Scientist: The target is a DUF2007 domain-containing protein from Urinicoccus, possibly just one domain of it: MEELIFLINVYSDLERGIATVALEDAGIPYSLKDYESGNYMRLLTGSSIYGCEIDVAPEDYDRAVEVVMTVLGPGIFEKQNQ

The starting nanobody, numbered sequentially along its chain, is: QVQLVESGGGSVQAGGSLRLSCVASGDISSIKFYGWFRQAPGKEREGVAALVTRDGRTYYADSVKGRFTVSLDNAKNTVYLQMNSLKPEDTALYYCAAYAVDREYGSGVVPYLYWGQGTQVTVSA

Predicted structure:
Amino acid sequence: MEELIFLINVYSDLERGIATVALEDAGIPYSLKDYESGNYMRLLTGSSIYGCEIDVAPEDYDRAVEVVMTVLGPGIFEKQNQ
Amino acid sequence: QVQLVESGGGSVQAGGSLRLSCVASGDISSIKFYGWFRQAPGKEREGVAALVTRDGRTYYADSVKGRFTVSLDNAKNTVYLQMNSLKPEDTALYYCAAYAVDREYGSGVVPYLYWGQGTQVTVSA
């Protein structure tokens, strides 16, 4: 079956939403890895505040990077080094 | 091939409301989502809201959820940002954006993000 590799982490619903819409429109299959809760025990959040990983196939990686940079800007990849 | 013209910016006191409009023209069918972004002086441009044209899905920045609403009038090709309960922190230059993909030229998908010139929103304490 298809092997997927790490593309990017996104940390807000807006970032996740527009990145995944852009990937879907480009015809790039992806998967999401997210956490229902972090390492902290949190009381309650009115919205998702967890990190989310987007993975794509190796053959799609370069195209996926171009798509994500278009909709989120190049600075999103600098945030990944934290 | 897509043009965006914003309007509706202005000055308002904290707690007030404004509605921004963005009229799209050109290759409307190529637009996959509309977005609202903002940039305050000395800060990076940040996303505010997005609306997916195919199915109407919306997404919001955490800082504006519950206060801002994005909507689209397909008959007028106009996307709106209704901004309620405004705060001084919302002061910024607001931009309309449209994400489009042109598949009619060349060998592949060419994604492009079109921008308007921006409209200023100022919220005083």

Colleague: All structures and effects here are computed predictions, not measurements.

Scientist: Does Phe33→Pro, in the binder's CDR1, reduce binding?

Colleague: Yes, predicted binding falls sharply. Phe33 rests against the target's Ile18 and Val71, and with proline there is no reliable pose. Losing the aromatic ring from that hydrophobic patch may be responsible, as may proline's constraint on the backbone.

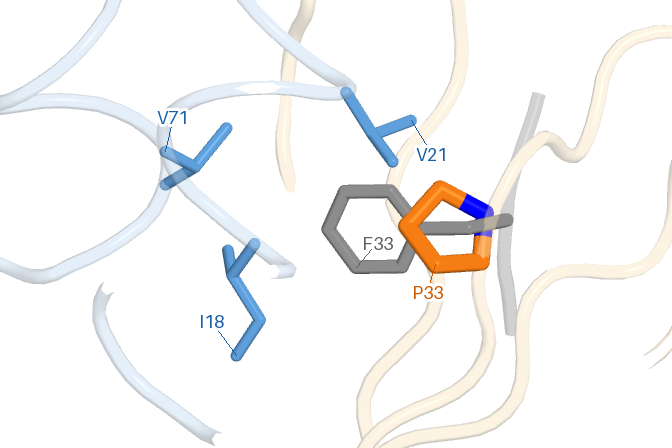
Phe33→Pro by target Ile18, Val21 and Val71, with the old side chain gray, the new one orange and target residues blue. The close-ups each come from a single predicted structure, whose polar contacts are dashed; some don't hold up in repeat predictions, and the text doesn't count them.

Scientist: Would Lys32→Leu, Val52→Ile, Pro111→Val and Tyr112→Leu together make a stronger or weaker binder?

Colleague: Neither; it is predicted to be comparable. In CDR1, Leu32 gives up lysine's salt bridge to target Asp25 but lies against Asp25 and Val21. In CDR2, Ile52 keeps valine's contact with Val21. In CDR3, Val111 meets target Thr70 more fully than proline does, while Leu112 loses a faint contact there. The pose shifts: binder Arg103 pairs with Asp25, and binder Tyr99 leaves target Ala22 and Thr70. The starting design remains the parent.

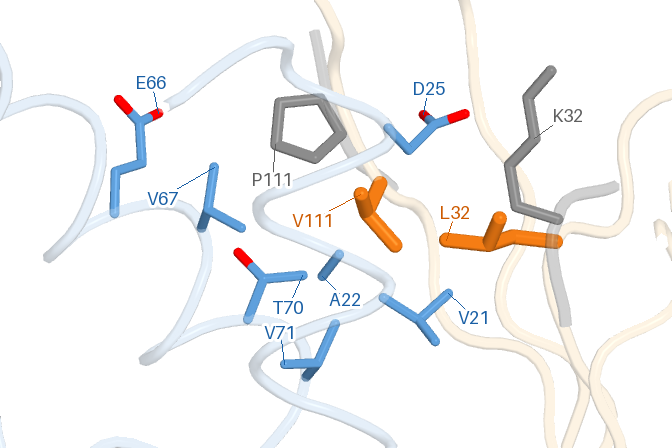
Lys32→Leu and Pro111→Val, with target residues including Val21, Asp25 and Thr70.

Scientist: Do Lys32→Ala, Tyr99→Gln, Val101→Leu and Leu113→Met loosen the hold on the target?

Colleague: No, the modelled hold is about the same, so the parent stays. Ala32 touches Asp25 without a salt bridge. In CDR3, Gln99 keeps only Val71 of tyrosine's contacts with Ala22, Thr70 and Val71. Meanwhile Leu101 reaches target Asp25 and Ala26, and Met113 settles onto Thr70 and Val71, where the old side chains make little contact. Gains and losses may cancel.

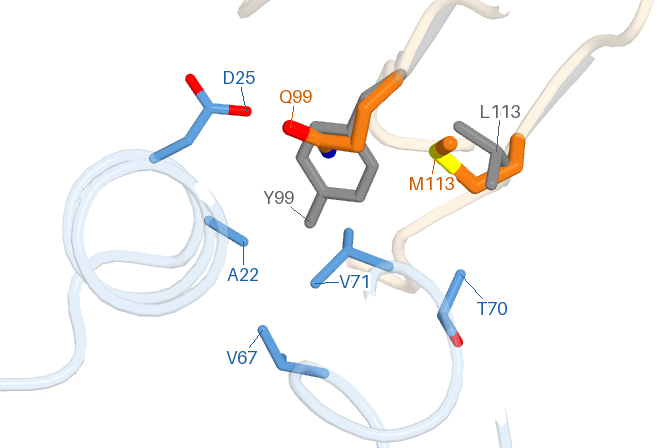
Tyr99→Gln and Leu113→Met, with target residues including Ala22, Thr70 and Val71.

Scientist: What is the net effect of Val101→Ser?

Colleague: A predicted gain, making this variant the parent. Valine only grazes the target's Asp25, whereas serine hydrogen-bonds to it, and a small hydroxyl is plausibly a better neighbor for a carboxylate. Binder Tyr99 also gains packing and a hydrogen bond with Asp25, and Pro111 meets target Glu66. The gain comes despite Tyr99 leaving Thr70 and binder Arg57 losing its salt bridge to target Glu24.

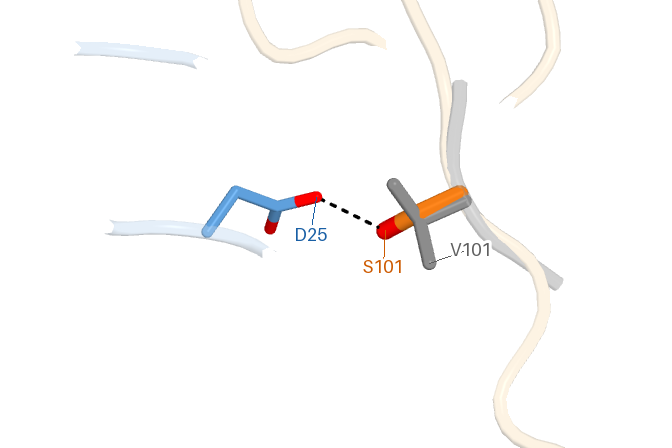
Val101→Ser beside target Asp25.

Scientist: Does Val109→Leu, in CDR3, reduce binding?

Colleague: No, predicted binding holds, and the parent is unchanged. Both side chains sit against the target's Ala26, so the extra carbon seems to add little.

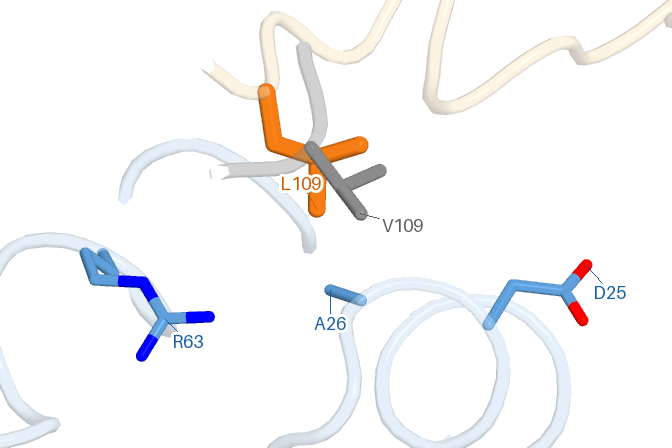
Val109→Leu with target Asp25, Ala26 and Arg63.

Scientist: With Tyr112→Glu, would you expect a stronger or weaker binder?

Colleague: Neither; the prediction is comparable, and the parent stays. Glutamate, like tyrosine, only brushes Thr70. Binder Arg57 regains its salt bridge to Glu24, but Tyr99 loses its hydrogen bond to Asp25, and Tyr59 in CDR2 leaves target Asp13.

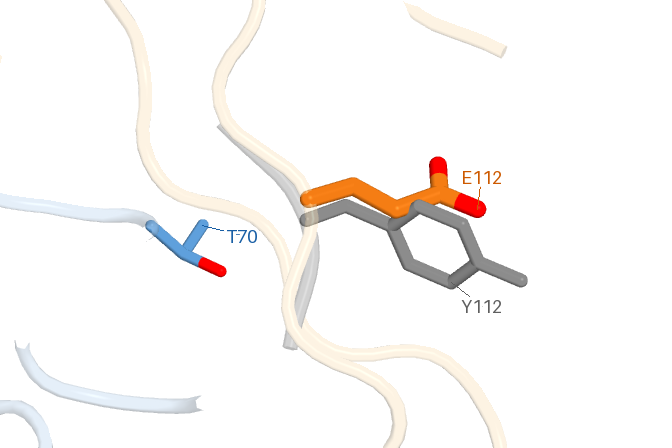
Tyr112→Glu near target Thr70.

Scientist: Does Ala100→Val weaken the grip?

Colleague: No, the computed grip is essentially unaffected. Neither residue at this CDR3 position makes lasting contact with the target. Binder Tyr99 comes away from Asp25 and Tyr59 from Asp13, which suggests those contacts are dispensable. The mutation is not kept.

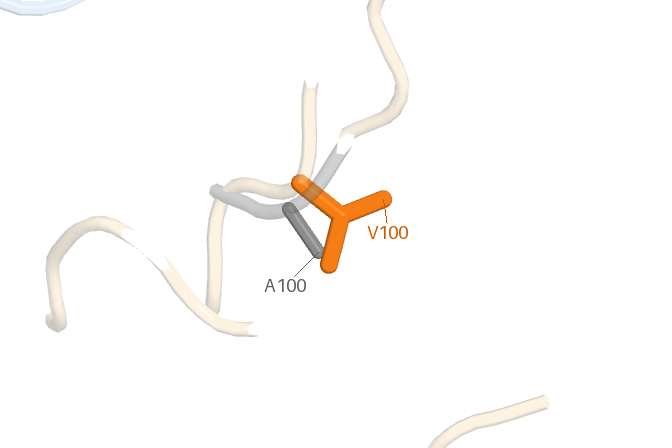
Ala100→Val, with no target residue close enough to draw.

Scientist: What does Tyr112→Arg do overall?

Colleague: It has no net predicted effect and is not kept either. Arginine skims Thr70 just as tyrosine does. With either charge tolerated, this position appears to have no important charged partner.

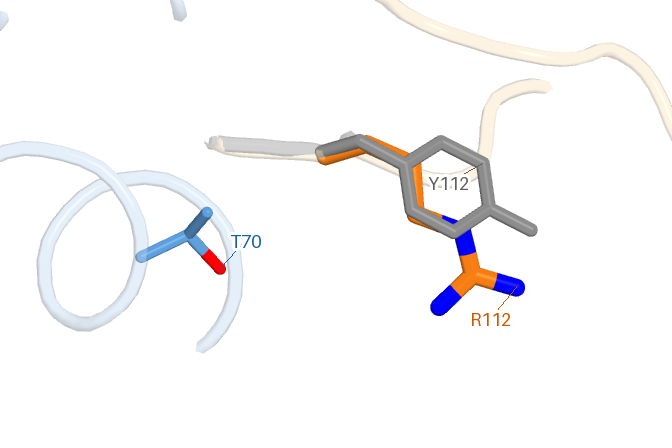
Tyr112→Arg near target Thr70.

Scientist: Does Gly108→Pro, also in CDR3, reduce binding?

Colleague: No, binding is predicted to hold. Glycine has no stable target contact, and proline comes only into marginal contact with the target's Arg63. The loop seems to accept the restriction without benefiting, so the parent keeps glycine.

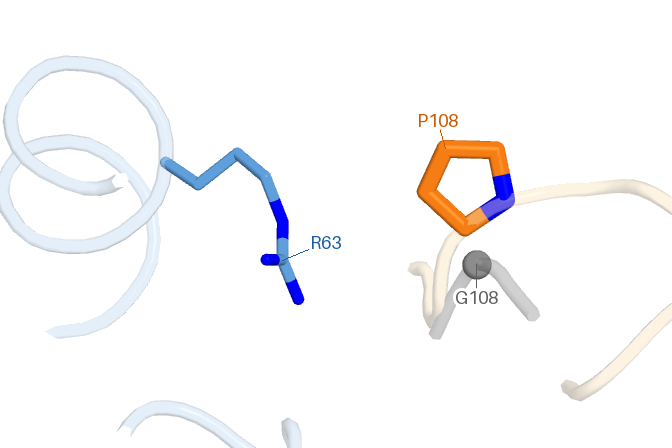
Gly108→Pro near target Arg63.

Scientist: Would Lys32→Arg, Arg57→His, Ser101→Ala and Arg103→Asn give a stronger or weaker binder?

Colleague: A weaker one, by prediction, so they are dropped. Arg32 preserves the salt bridge to Asp25, but Ala101 cannot make serine's hydrogen bond, and Asn103 loses the salt bridge that Arg103 makes to Asp25 in this parent. His57 loses a faint contact with Val21. Binder Val109 also leaves Ala26, and Pro111 leaves Glu66. Removing polar partners from Asp25 is a plausible cause, though no single mutation can be blamed.

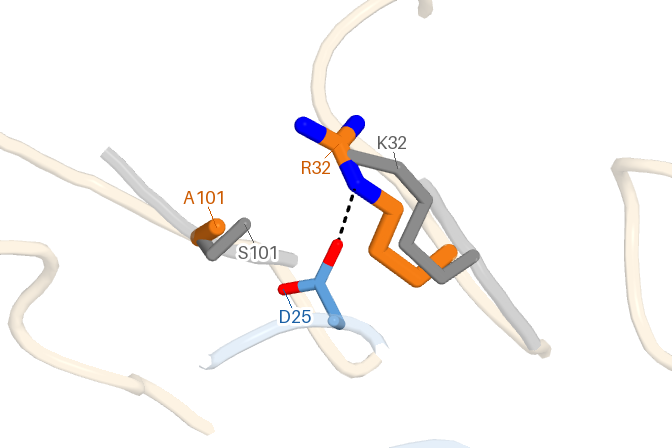
Lys32→Arg and Ser101→Ala around target Asp25.

Scientist: Do Phe33→Tyr, Arg57→Tyr, Tyr99→Lys and Ser101→Arg loosen the hold?

Colleague: Yes, the predicted hold is far weaker, with no trustworthy pose. In the parent, Phe33 covers Ile18, Val21 and Val71, Tyr99 covers Ala22, Asp25 and Val71, and Arg57 just brushes Val21. Tyr99 and Ser101 both hydrogen-bond to Asp25. Adding a hydroxyl and a charge over the hydrophobic patch while enlarging residue 101 could be disruptive, but the effects cannot be separated. The parent stands.

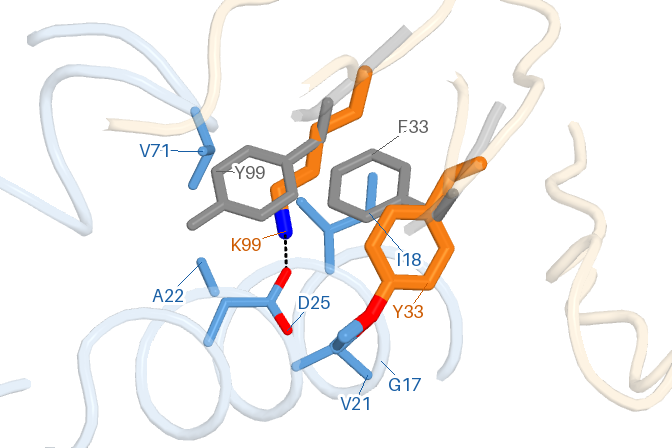
Tyr99→Lys and Phe33→Tyr, with target residues including Ile18, Val21, Ala22, Asp25 and Val71.

Scientist: What is the net effect of Arg54→Ser, Tyr99→Phe, Val109→Leu and Leu113→Met?

Colleague: A gain in predicted binding, and the new parent carries all four. Phe99 gives up the hydrogen bond to Asp25 but adds Thr70 to its packing on Ala22, Asp25 and Val71. Met113 lies on Thr70 and Val71, as leucine does. Residue 54, in CDR2, stays clear of the target, Leu109 loses Ala26, and Pro111 leaves Glu66 and Thr70. A nonpolar ring may suit this largely hydrophobic surface, but no variant isolates it.

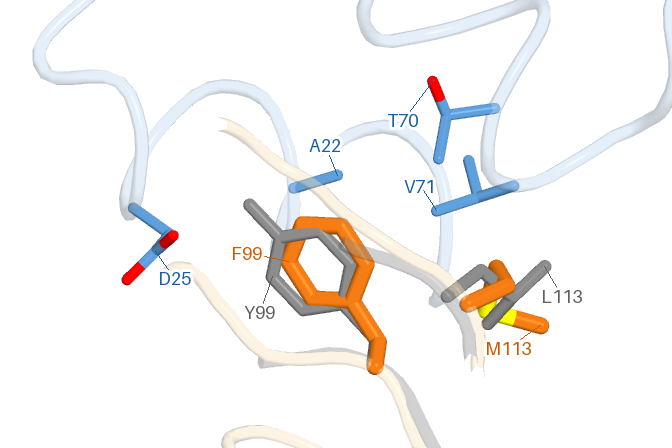
Tyr99→Phe and Leu113→Met with target Ala22, Asp25, Thr70 and Val71.

Scientist: Does Ser101→Leu reduce binding?

Colleague: Yes, it reduces predicted binding, so serine stays. Leucine lies against Asp25 and Ala26 but cannot hydrogen-bond through its side chain. Binder Pro111 regains Thr70, while Phe33 loses Val21. Packing here appears a poor substitute for the hydroxyl. The earlier variant with Leu101 breaks even, but there it replaces valine, alongside other mutations.

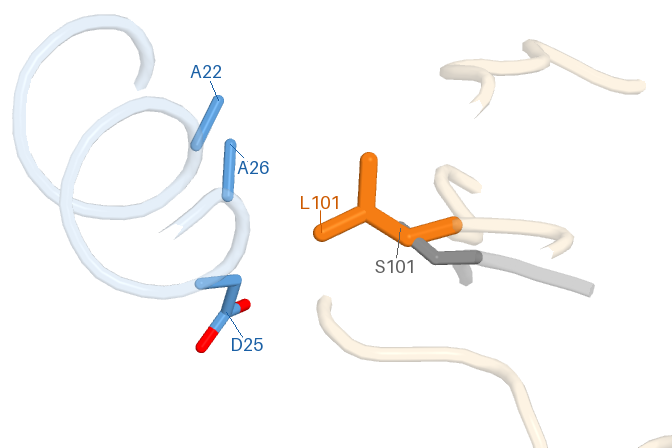
Ser101→Leu with target Ala22, Asp25 and Ala26.

Scientist: Would Tyr112→Ser make a stronger or weaker binder?

Colleague: Weaker in the prediction, and it is dropped. Both residues hardly reach Thr70, so the local contacts don't explain it. Elsewhere, Phe33 loses Val21, and the binder's framework Glu44 loses a salt bridge to target Lys79. Since leucine, glutamate and arginine are tolerated in earlier parents, a larger side chain might support the loop, but that is speculation.

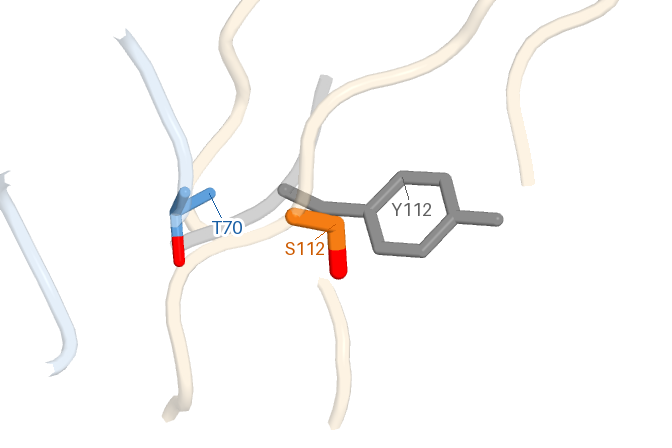
Tyr112→Ser near target Thr70.

Scientist: Does Lys32→Ala on its own weaken the grip?

Colleague: No, the predicted grip becomes firmer, and this variant becomes the parent. Alanine still touches Asp25 but gives up the salt bridge. Binder Ser101 adds hydrogen bonds from its own backbone to Asp25 and to that residue's backbone, and Arg57 pairs with Glu24 again. Tyr59 leaves Asp13, Phe99 leaves Asp25, and Met113 leaves Thr70. Removing the long lysine may let Ser101 settle closer. That would fit Ala32 bringing no gain in the earlier combination, which lacks this serine.

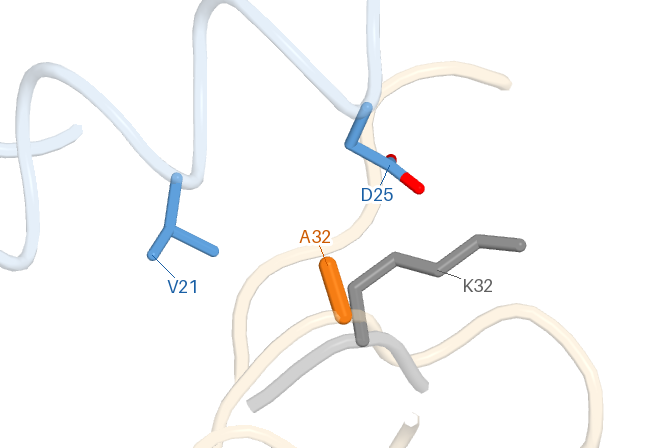
Lys32→Ala with target Val21 and Asp25.

Scientist: And the net effect of Ser101→Arg?

Colleague: A predicted loss, so the parent is kept. Serine hydrogen-bonds with Asp25 through side chain and backbone and nestles against Asp25 and Ala26, whereas arginine scarcely contacts Asp25. Phe99 regains Asp25, but the salt bridge from binder Glu44 to Lys79 goes. Despite its complementary charge, arginine is probably too long for this spot.

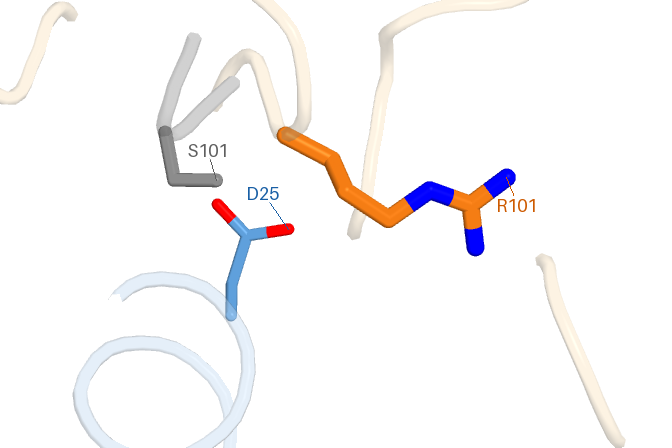
Ser101→Arg near target Asp25, with the old binder laid onto the new pose.

Scientist: Which design is best overall?

Colleague: The one carrying Lys32→Ala, Arg54→Ser, Tyr99→Phe, Val101→Ser, Val109→Leu and Leu113→Met. It is predicted to bind far better than the start, with a confidently modelled interface. Its sequence is: QVQLVESGGGSVQAGGSLRLSCVASGDISSIAFYGWFRQAPGKEREGVAALVTSDGRTYYADSVKGRFTVSLDNAKNTVYLQMNSLKPEDTALYYCAAFASDREYGSGLVPYMYWGQGTQVTVSA

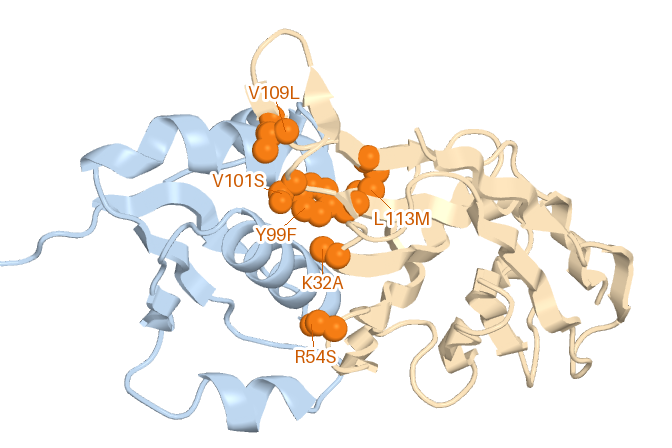
The final complex, with the target pale blue, the binder pale orange and side chains that differ from the start as orange spheres.

Scientist: So what does this target want from a binder?

Colleague: The predictions favor nonpolar cover for its helical face. Binder Phe33 lies on Ile18, Val21 and Val71, and Phe99 on Ala22, Thr70 and Val71. Around them, Val52 meets Val21, Tyr59 meets Leu14 and Gly17, Pro111 meets Glu66, Val67 and Thr70, and Met113 meets Val71.

At target Asp25, they favor a small hydrogen-bonding residue, Ser101, with a small Ala32 nearby. Salt bridges from binder Arg57 to Glu24 and from Glu44 to Lys79 complete the interface, though the Arg57 bridge comes and goes without tracking the outcome.

They argue against proline at binder position 33, leucine or arginine in place of Ser101, and serine at 112, while the single substitutions at 100, 108 and 109 offer little. Around Asp25, close hydrogen bonding is predicted to serve better than a long, positively charged side chain at 32 or 101.